# A nanobody against a Rhodobacterales DNA-binding protein

Target, a DNA-binding protein from Rhodobacterales: MTAAATNLYLSVDQVALRYNVSKDSIWRWKRKGDFPAPVKLGGTTTRWRLADIEQWEVELACGFVASLSFEPDALMGR

Starting nanobody, numbered sequentially along the chain: QVQLQESGGGLVQAGGSLRLSCAASGTDSRIDIMGWYRQAPGKERELVAGINILGITNYADSVKGRFTISRDNAKNTVYLQMNSLKPEDTAVYYCAVELYHGSGYGGSADYWGQGTQVTVSS

Predicted starting complex, target first:
Amino acid sequence: MTAAATNLYLSVDQVALRYNVSKDSIWRWKRKGDFPAPVKLGGTTTRWRLADIEQWEVELACGFVASLSFEPDALMGR
Amino acid sequence: QVQLQESGGGLVQAGGSLRLSCAASGTDSRIDIMGWYRQAPGKERELVAGINILGITNYADSVKGRFTISRDNAKNTVYLQMNSLKPEDTAVYYCAVELYHGSGYGGSADYWGQGTQVTVSS
């Protein structure tokens, strides 16, 4: 792991850029519980741990692939 | 609550191209999966292509290499570029979205568009 490439914490701006959404979208996802919980650095600065973001992305990717493996009825839920 | 506005369908000659668009509105909730399904007369509705918020895609075997799905997360819009169209692609095409459901793998579209007719003449 290279020290120059590592960013262990992401700002809301960096998270929004990562998914090509507005910062308001990130705050809404967080408030609704649809997104990894952030941490407070120094009690005032909200950041997301990169590890939590990456784990969440793994879970989304696995869920999408697993959905593709289901029979059409299970995939559609209809 | 969620409204899906589809566009881009129509009549095209075999070998031609069409681009479908579907814009989602009416929700602040994250749209995790967007996709296109189709139903030809007398057939069951089938998945054509799906894409998640990370950009991971899935295609039906019958359209691989000819169709390309993409999404613009900032606009909550999904696109389907359909090239090298065949008469067998004639169907009503439905936009569908799935909102986040936690850890569940429901594979269930939460909202459907009204459908747009694609007709490919020989």

All structures and binding outcomes here are computer predictions, not measurements.

## Round 1

Problem: How do p.Asp28Ser and p.Arg30Gly in CDR1, with p.Gly106Phe in CDR3, change predicted affinity?

Solution: They probably lower it, and the starting design remains the incumbent. Binder Asp28 originally lies against target Arg28, while binder Arg30 rests on target Trp29 and Trp56 and hydrogen-bonds to the Asp34 backbone. Gly106 only grazes the target. The variant has no reliable pose, but stripping away a side chain that covers the tryptophans is plausibly costly.

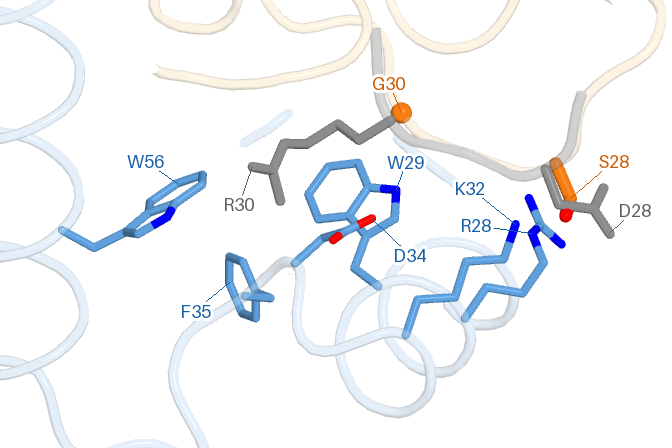
p.Arg30Gly and p.Asp28Ser, overlaid on the earlier pose near target Arg28, Trp29, Asp34 and Trp56, with old side chains gray, new ones orange and target residues blue. The close-ups each come from a single predicted structure, whose polar contacts are dashed; the text goes by what most predictions agree on, which may be fewer bonds.

## Round 2

Problem: Would you expect p.Asp32Thr in CDR1, with p.Leu54Val and p.Ile56Thr in CDR2, to destabilise the complex?

Solution: Yes, the complex is likely destabilised. In the incumbent, Leu54 nestles against target Tyr19, Glu57 and Leu60, Ile56 meets target Ala61 and Phe64, and Asp32 skims target Leu60. The variant cannot be placed with confidence. Valine's shorter reach and threonine's polarity may both suit this largely hydrophobic surface poorly.

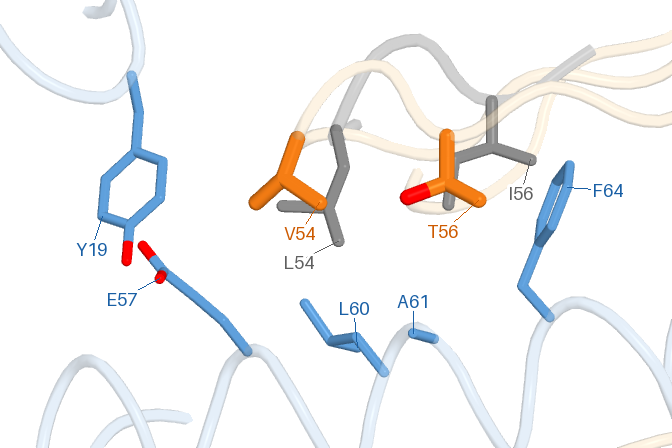
p.Leu54Val and p.Ile56Thr beside target Tyr19, Glu57, Leu60, Ala61 and Phe64.

## Round 3

Problem: Do p.Gly107Pro and p.Ala109Leu, both in CDR3, hurt binding?

Solution: No, predicted binding is essentially unchanged, and the incumbent stays. Binder Gly107 brushes target Ser67, Ala74 and Leu75, whereas proline brushes only Ser67. Neither residue at 109 makes lasting contact, so these positions seem to have little to lose.

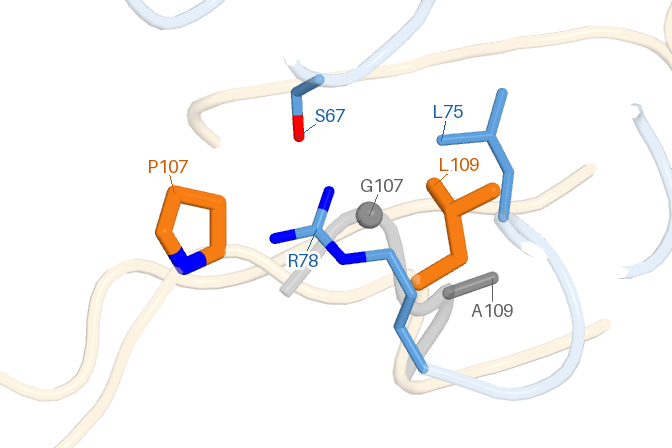
p.Gly107Pro and p.Ala109Leu near target Ser67, Leu75 and Arg78, with the old binder overlaid on the new pose.

## Round 4

Problem: What do p.Arg30Val in CDR1, with p.Tyr100Val and p.Ser108Glu in CDR3, do to predicted affinity?

Solution: They probably raise it greatly, and this variant becomes the incumbent. Binder Val30 keeps arginine's contacts with target Trp29 and Trp56, also lies against Asp34, and hydrogen-bonds to it through its own backbone. Val100 touches Asp34 as tyrosine did, while Glu108 gives up serine's faint contact with target Leu75.

The pose shifts: binder Ser29 gains a hydrogen bond to Asp34, and binder Tyr105 leaves target Gly63. Compact hydrophobic side chains may let the loops settle more snugly, though no substitution can be credited alone.

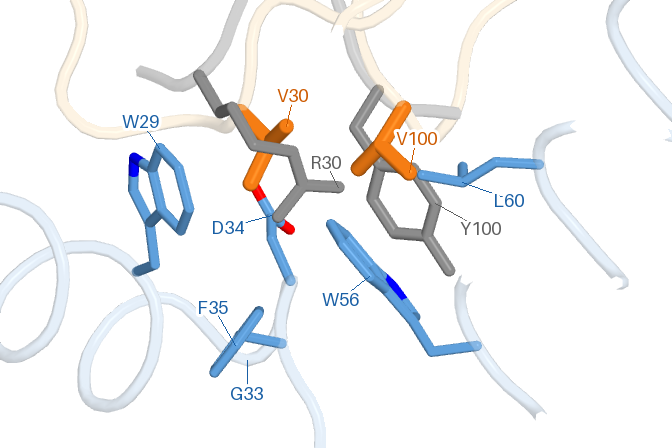
p.Arg30Val and p.Tyr100Val around target Trp29, Asp34, Trp56 and Leu60.

## Round 5

Problem: Would you expect p.Asn52Tyr in CDR2 and p.Gly104Pro in CDR3 to destabilise the complex?

Solution: Yes, the complex is likely much less stable. The incumbent's Asn52 sits against target Phe64, and its Gly104 grazes target Gly63 and Ser67. No dependable pose emerges for the variant. Tyrosine may crowd the target helix, or proline may deny CDR3 a shape that glycine allows.

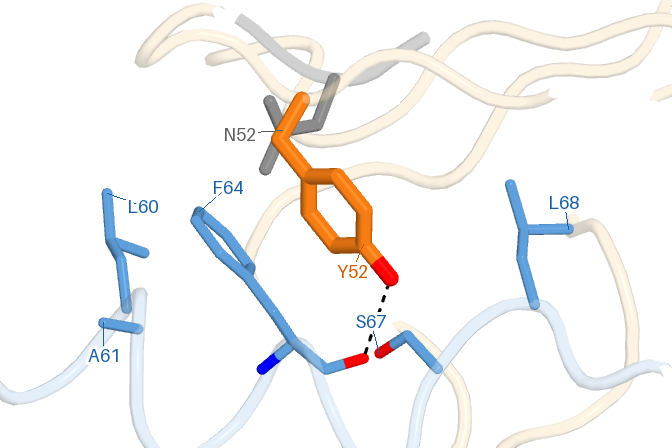
p.Asn52Tyr beside target Leu60, Ala61, Phe64, Ser67 and Leu68.

## Round 6

Problem: Do p.Asn52Leu in CDR2 and p.Val100Asn in CDR3 hurt binding?

Solution: Yes, they are predicted to hurt it badly. Binder Leu52 reaches target Leu60 and Ala61 as well as Phe64, but Asn100 loses valine's contact with target Asp34. In the shifted pose, binder Asp32 meets Leu60 and binder His101 hydrogen-bonds to target Trp56. Meanwhile binder Leu54 loses Leu60, and Ile56 loses Ala61. The new leucine may simply displace its neighbours, so its extra contacts need not be a gain.

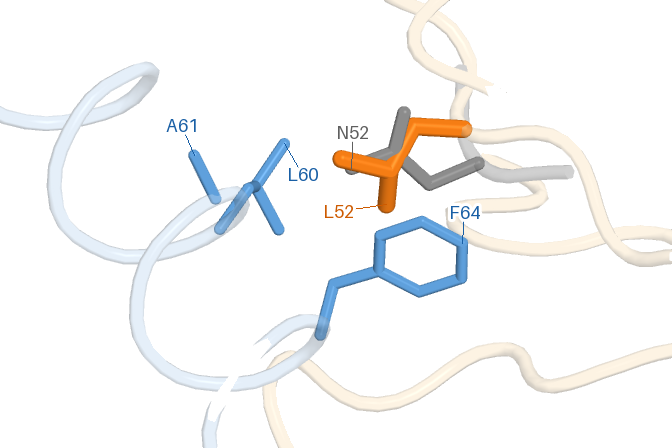
p.Asn52Leu against target Leu60, Ala61 and Phe64.

## Round 7

Problem: How do p.Gly50Asp in CDR2 and p.Gly106Ala in CDR3 change predicted affinity?

Solution: They probably lower it sharply. Both binder glycines lie at the fringe of contact, Gly50 by target Phe64 and Gly106 by target Ala66. The variant's placement is uncertain. A side chain at 50 may have no room beside the aromatic ring, although the loss of glycine in CDR3 could also matter.

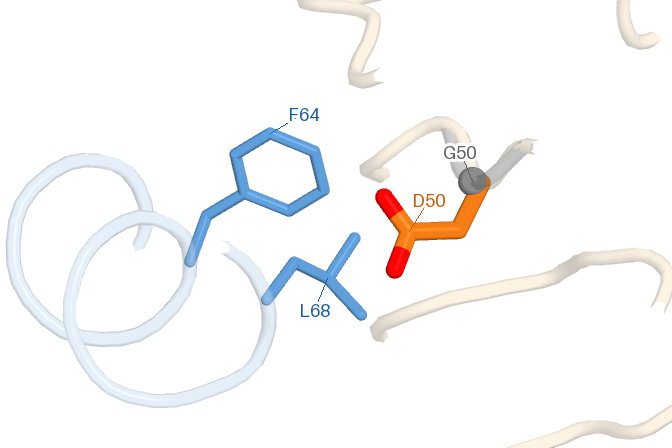
p.Gly50Asp, overlaid on the earlier pose near target Phe64 and Leu68.

## Round 8

Problem: Would you expect p.Ile33Thr in CDR1, p.Leu54Ile in CDR2 and p.Gly104Leu in CDR3 to destabilise the complex?

Solution: Yes, the complex is likely destabilised. Binder Thr33 still meets target Phe64, and Leu104 only skims target Ser67. Ile54, however, keeps target Glu57 while losing Tyr19 and Leu60, and binder Val30 loses its backbone hydrogen bond to target Asp34. Isoleucine, like valine, branches close to the backbone and may fill this site less well than leucine.

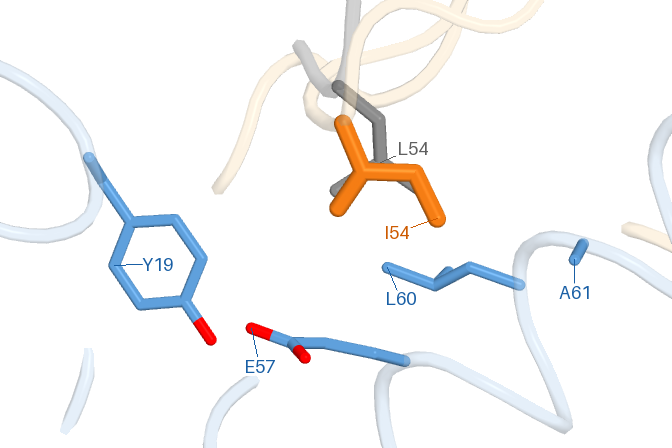
p.Leu54Ile among target Tyr19, Glu57, Leu60 and Ala61.

## Round 9

Problem: Do p.Asp28Ile in CDR1 and p.Leu54Val in CDR2 hurt binding?

Solution: Yes, predicted binding suffers greatly. The incumbent's Asp28 forms a salt bridge with target Arg28, which uncharged isoleucine cannot do. Valine again shortens the side chain that spans target Tyr19, Glu57 and Leu60. With no trustworthy pose for the variant, either substitution could be responsible.

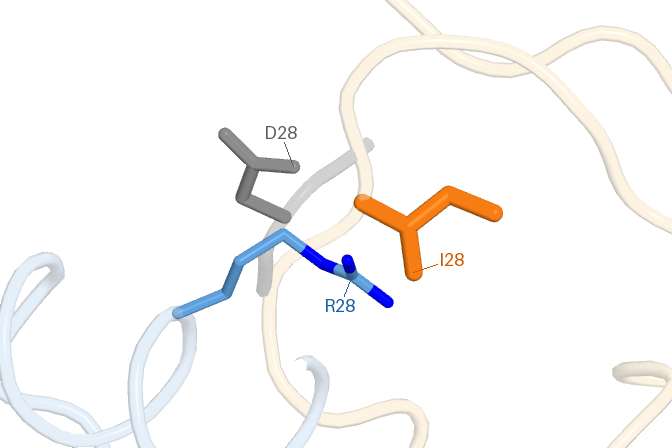
p.Asp28Ile, overlaid on the earlier pose beside target Arg28.

## Round 10

Problem: What do p.Asp32Glu in CDR1 and p.Asn52Arg in CDR2 do to predicted affinity?

Solution: They probably lower it. Binder Glu32 extends onto target Leu60 and Phe64, while Arg52 trades Phe64 for a hydrogen bond to the Leu60 backbone. The binder shifts, bringing its Val100 onto Leu60. Its Val30 no longer rests against target Asp34, Leu54 loses Leu60, and Ile56 loses target Ala61. As in round 6, a larger residue at 52 seems to unseat its CDR2 neighbours.

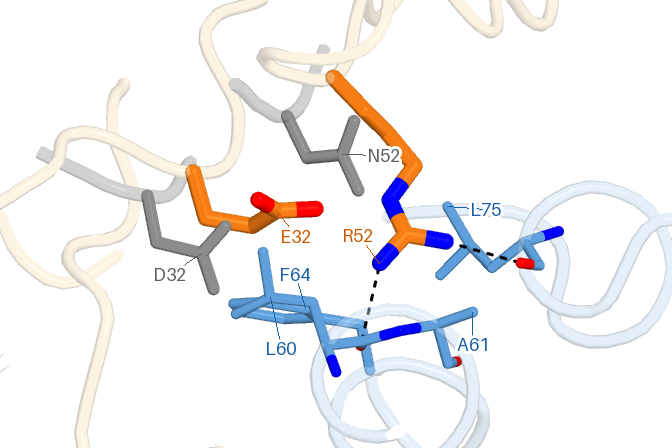
p.Asn52Arg and p.Asp32Glu near target Leu60, Ala61 and Phe64.

## Round 11

Problem: Would you expect p.Asn52Phe and p.Leu54Phe in CDR2, with p.Gly104Arg in CDR3, to destabilise the complex?

Solution: Yes, the complex is likely destabilised severely. The new rings replace the binder side chains that fit against target Phe64 and against Tyr19, Glu57 and Leu60. Arginine adds bulk where glycine scarcely meets target Gly63 and Ser67. Crowding is a reasonable guess, but the variant yields no firm pose to confirm it.

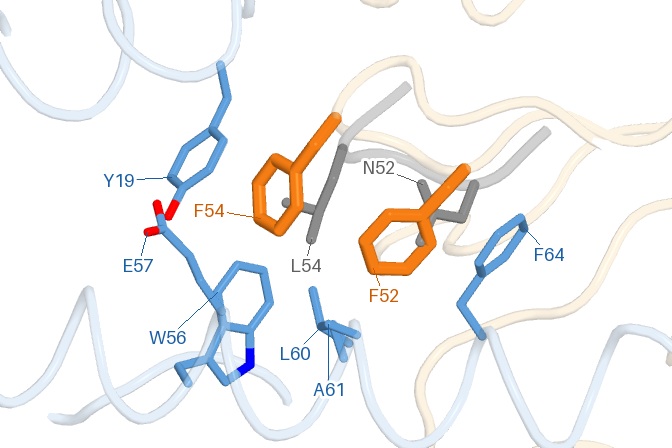
p.Leu54Phe and p.Asn52Phe beside target Tyr19, Glu57, Leu60 and Phe64.

## Round 12

Problem: Do p.Asp28Glu in CDR1 and p.Ile56Val in CDR2 hurt binding?

Solution: Yes, they are predicted to hurt it considerably. Binder Glu28 still touches target Arg28, but the salt bridge disappears despite the conserved charge. Binder Val56 keeps target Phe64 and loses Ala61. Each side chain changes by just one carbon, which suggests that length matters at one or both sites.

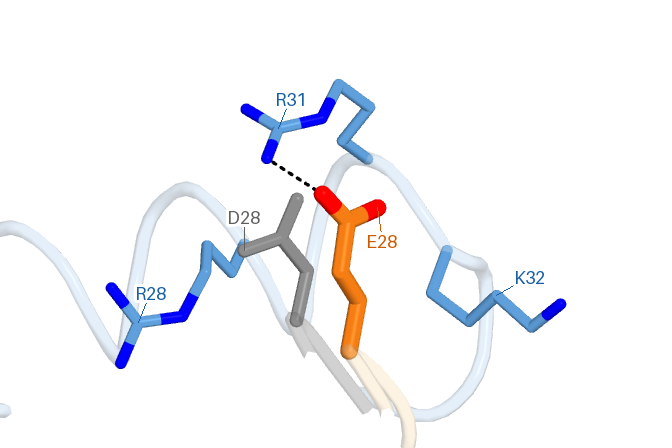
p.Asp28Glu near target Arg28, Arg31 and Lys32.

## Round 13

Problem: How do p.Ile56Leu and p.Asn58Glu, both in CDR2, change predicted affinity?

Solution: They probably raise it, and both pass into the new incumbent. Binder Leu56 retains target Ala61 and Phe64, and Glu58 retains target Phe64 and Leu68. Framework Leu47 of the binder now also reaches Leu68. Leucine's shape or glutamate's longer stem may improve the fit along this helix, but the nearly identical contacts cannot tell us which.

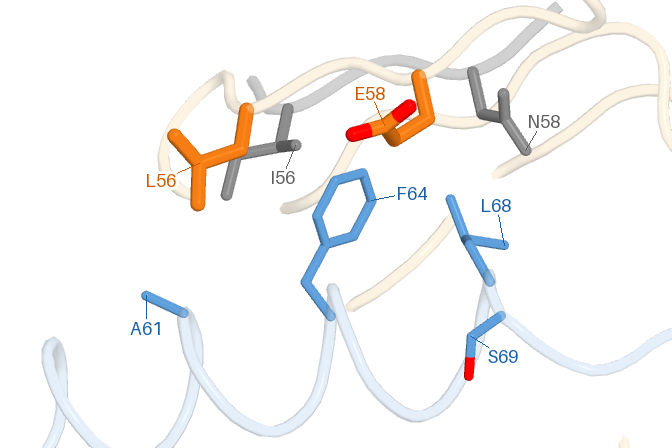
p.Asn58Glu and p.Ile56Leu along target Ala61, Phe64, Leu68 and Ser69.

## Round 14

Problem: Would you expect p.Val30Arg in CDR1, p.Leu56Ile in CDR2 and p.Val100Tyr in CDR3, all returns to starting residues, to destabilise the complex?

Solution: Yes, the complex is likely far less stable. Binder Arg30 touches target Trp29, Asp34 and Trp56 as valine did, but bonds to the Asp34 backbone. Ile56 keeps leucine's partners, and Tyr100 leans on Asp34, which valine only grazes in the incumbent. The pose shifts, and binder Asp28 exchanges its salt bridge with target Arg28 for a backbone hydrogen bond. The retained Glu58 and Glu108 appear insufficient by themselves to preserve the earlier gains.

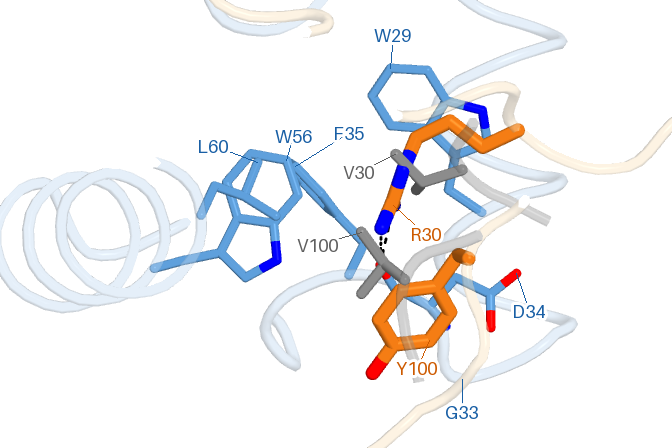
p.Val30Arg and p.Val100Tyr around target Trp29, Asp34, Trp56 and Leu60.

## Round 15

Problem: Do p.Ser29Met in CDR1 and p.Gly50Ser in CDR2 hurt binding?

Solution: Yes, the predicted loss is large. Methionine lacks the hydroxyl group of binder Ser29, a residue that hydrogen-bonds to target Asp34. Serine adds a side chain where binder Gly50 skirts target Phe64 and Leu68. The variant finds no convincing pose, so a lost bond and a cramped site both remain possible explanations.

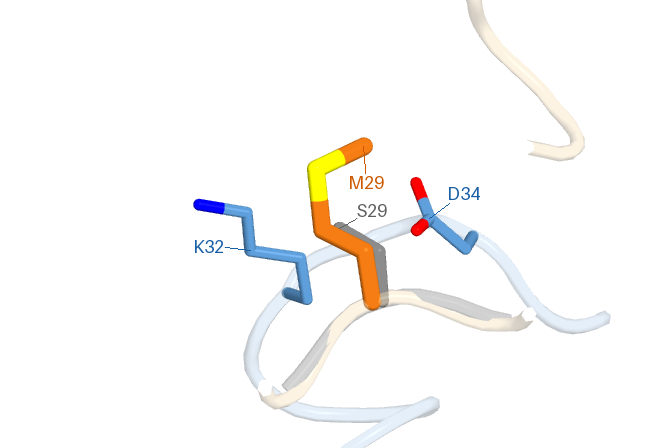
p.Ser29Met, overlaid on the earlier pose near target Lys32 and Asp34.

## Round 16

Problem: What do p.Val30Leu in CDR1 and p.Gly107Arg in CDR3 do to predicted affinity?

Solution: They probably raise it, making this variant the incumbent. Binder Leu30 preserves valine's contacts with target Trp29, Asp34 and Trp56, including the backbone hydrogen bond. Arg107 lightly brushes target Ser67, Ser69, Phe70 and Pro72, where glycine has no stable contact. The pose shifts and binder Val100 settles against Asp34. Leucine may cover the tryptophans more fully, although arginine's reach could also contribute.

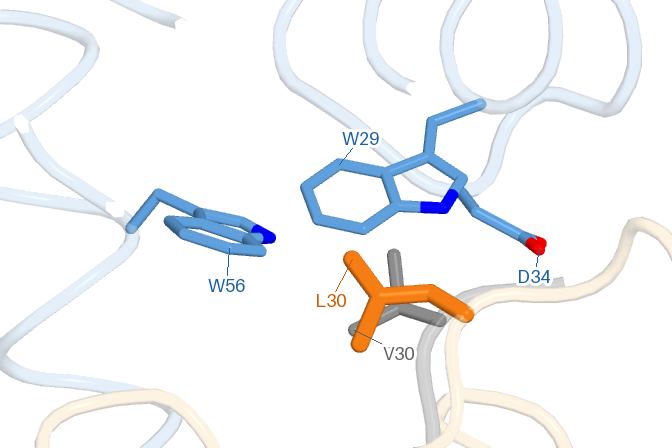
p.Val30Leu against target Trp29, Asp34 and Trp56.

## Round 17

Problem: Would you expect p.Leu30Arg in CDR1, with p.Glu98Arg and p.Gly102Pro in CDR3, to destabilise the complex?

Solution: Yes, the complex is likely destabilised, and the incumbent stands. Binder Arg30 keeps leucine's partners but again bonds to the backbone of target Asp34. Where Glu98 hydrogen-bonds to target Ser67, Arg98 bonds to the Ser67 and Ser69 backbones and lies against Ser67 and Phe70. Position 102 stays clear of the target.

In the shifted pose, binder Asp28 gains a salt bridge to target Lys32 and a backbone bond to Arg28, and binder Ile33 reaches Ser67. These gains do not explain the decline. Burying arginine's charge at 30 may be costly, consistent with rounds 4 and 14.

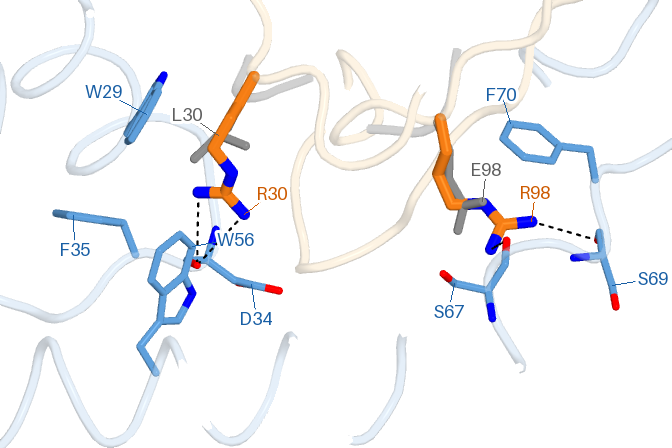
p.Leu30Arg and p.Glu98Arg near target Trp29, Asp34, Trp56, Ser67, Ser69 and Phe70.

## Round 18

Problem: Do p.Asn52Pro in CDR2 and p.Gly102Phe in CDR3 hurt binding?

Solution: Yes, they are predicted to weaken it greatly. The incumbent's Asn52 rests against target Phe64, while its Gly102 makes no persistent contact. The variant's pose is unresolved. Proline may distort CDR2, or replacing glycine may disturb the shape of CDR3.

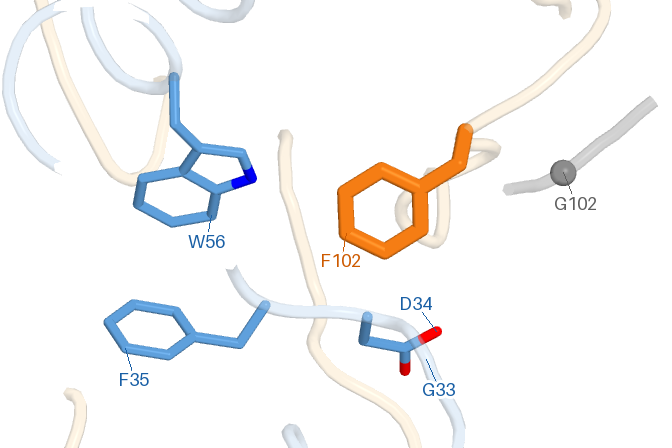
p.Gly102Phe, overlaid on the earlier pose near target Gly33, Asp34, Phe35 and Trp56.

## What this target wants from a binder

The best design overall comes from round 16. It carries p.Arg30Leu, p.Ile56Leu, p.Asn58Glu, p.Tyr100Val, p.Gly107Arg and p.Ser108Glu, has a confidently modelled interface, and is predicted to bind far better than the start.

Final sequence: QVQLQESGGGLVQAGGSLRLSCAASGTDSLIDIMGWYRQAPGKERELVAGINILGLTEYADSVKGRFTISRDNAKNTVYLQMNSLKPEDTAVYYCAVELVHGSGYGREADYWGQGTQVTVSS

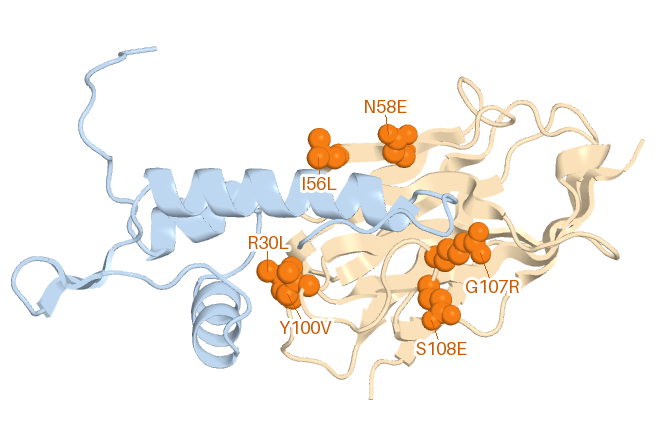
The whole final complex, with the target pale blue, the binder pale orange and side chains that differ from the start as orange spheres.

Every round changes several residues together, so preferences at single positions are inferences.

In CDR1, the predictions favor leucine or valine at 30, against target Trp29, Asp34 and Trp56, and aspartate at 28 to pair with target Arg28. Ser29 also seems worth keeping.

Along the target helix, they favor a closely fitted, mostly hydrophobic surface. Binder Leu54 meets target Tyr19, Glu57 and Leu60, Leu56 meets Ala61, and binder Ile33, Asn52, Leu56 and Glu58 surround target Phe64. Binder Ile53 adds contact with target Trp29, and Leu47 with Leu68 and Phe70.

In CDR3, they favor compact Val100 beside target Asp34, with Glu98 and His101 hydrogen-bonding to target Ser67 and the Gly33 backbone. Position 107 appears more tolerant. The binder's framework Asn73 and Ala74, never varied, bond to the backbone of target Tyr19 and Asn20.

The predictions disfavor arginine or glycine at 30, any side chain tried at 50, every tested replacement of Asp28, Asn52 or Leu54, and shorter residues at 56. Variants replacing the binder's Gly102, Gly104 or Gly106 also fare worse. Above all, they disfavor buying new contacts at the expense of the existing CDR2 fit.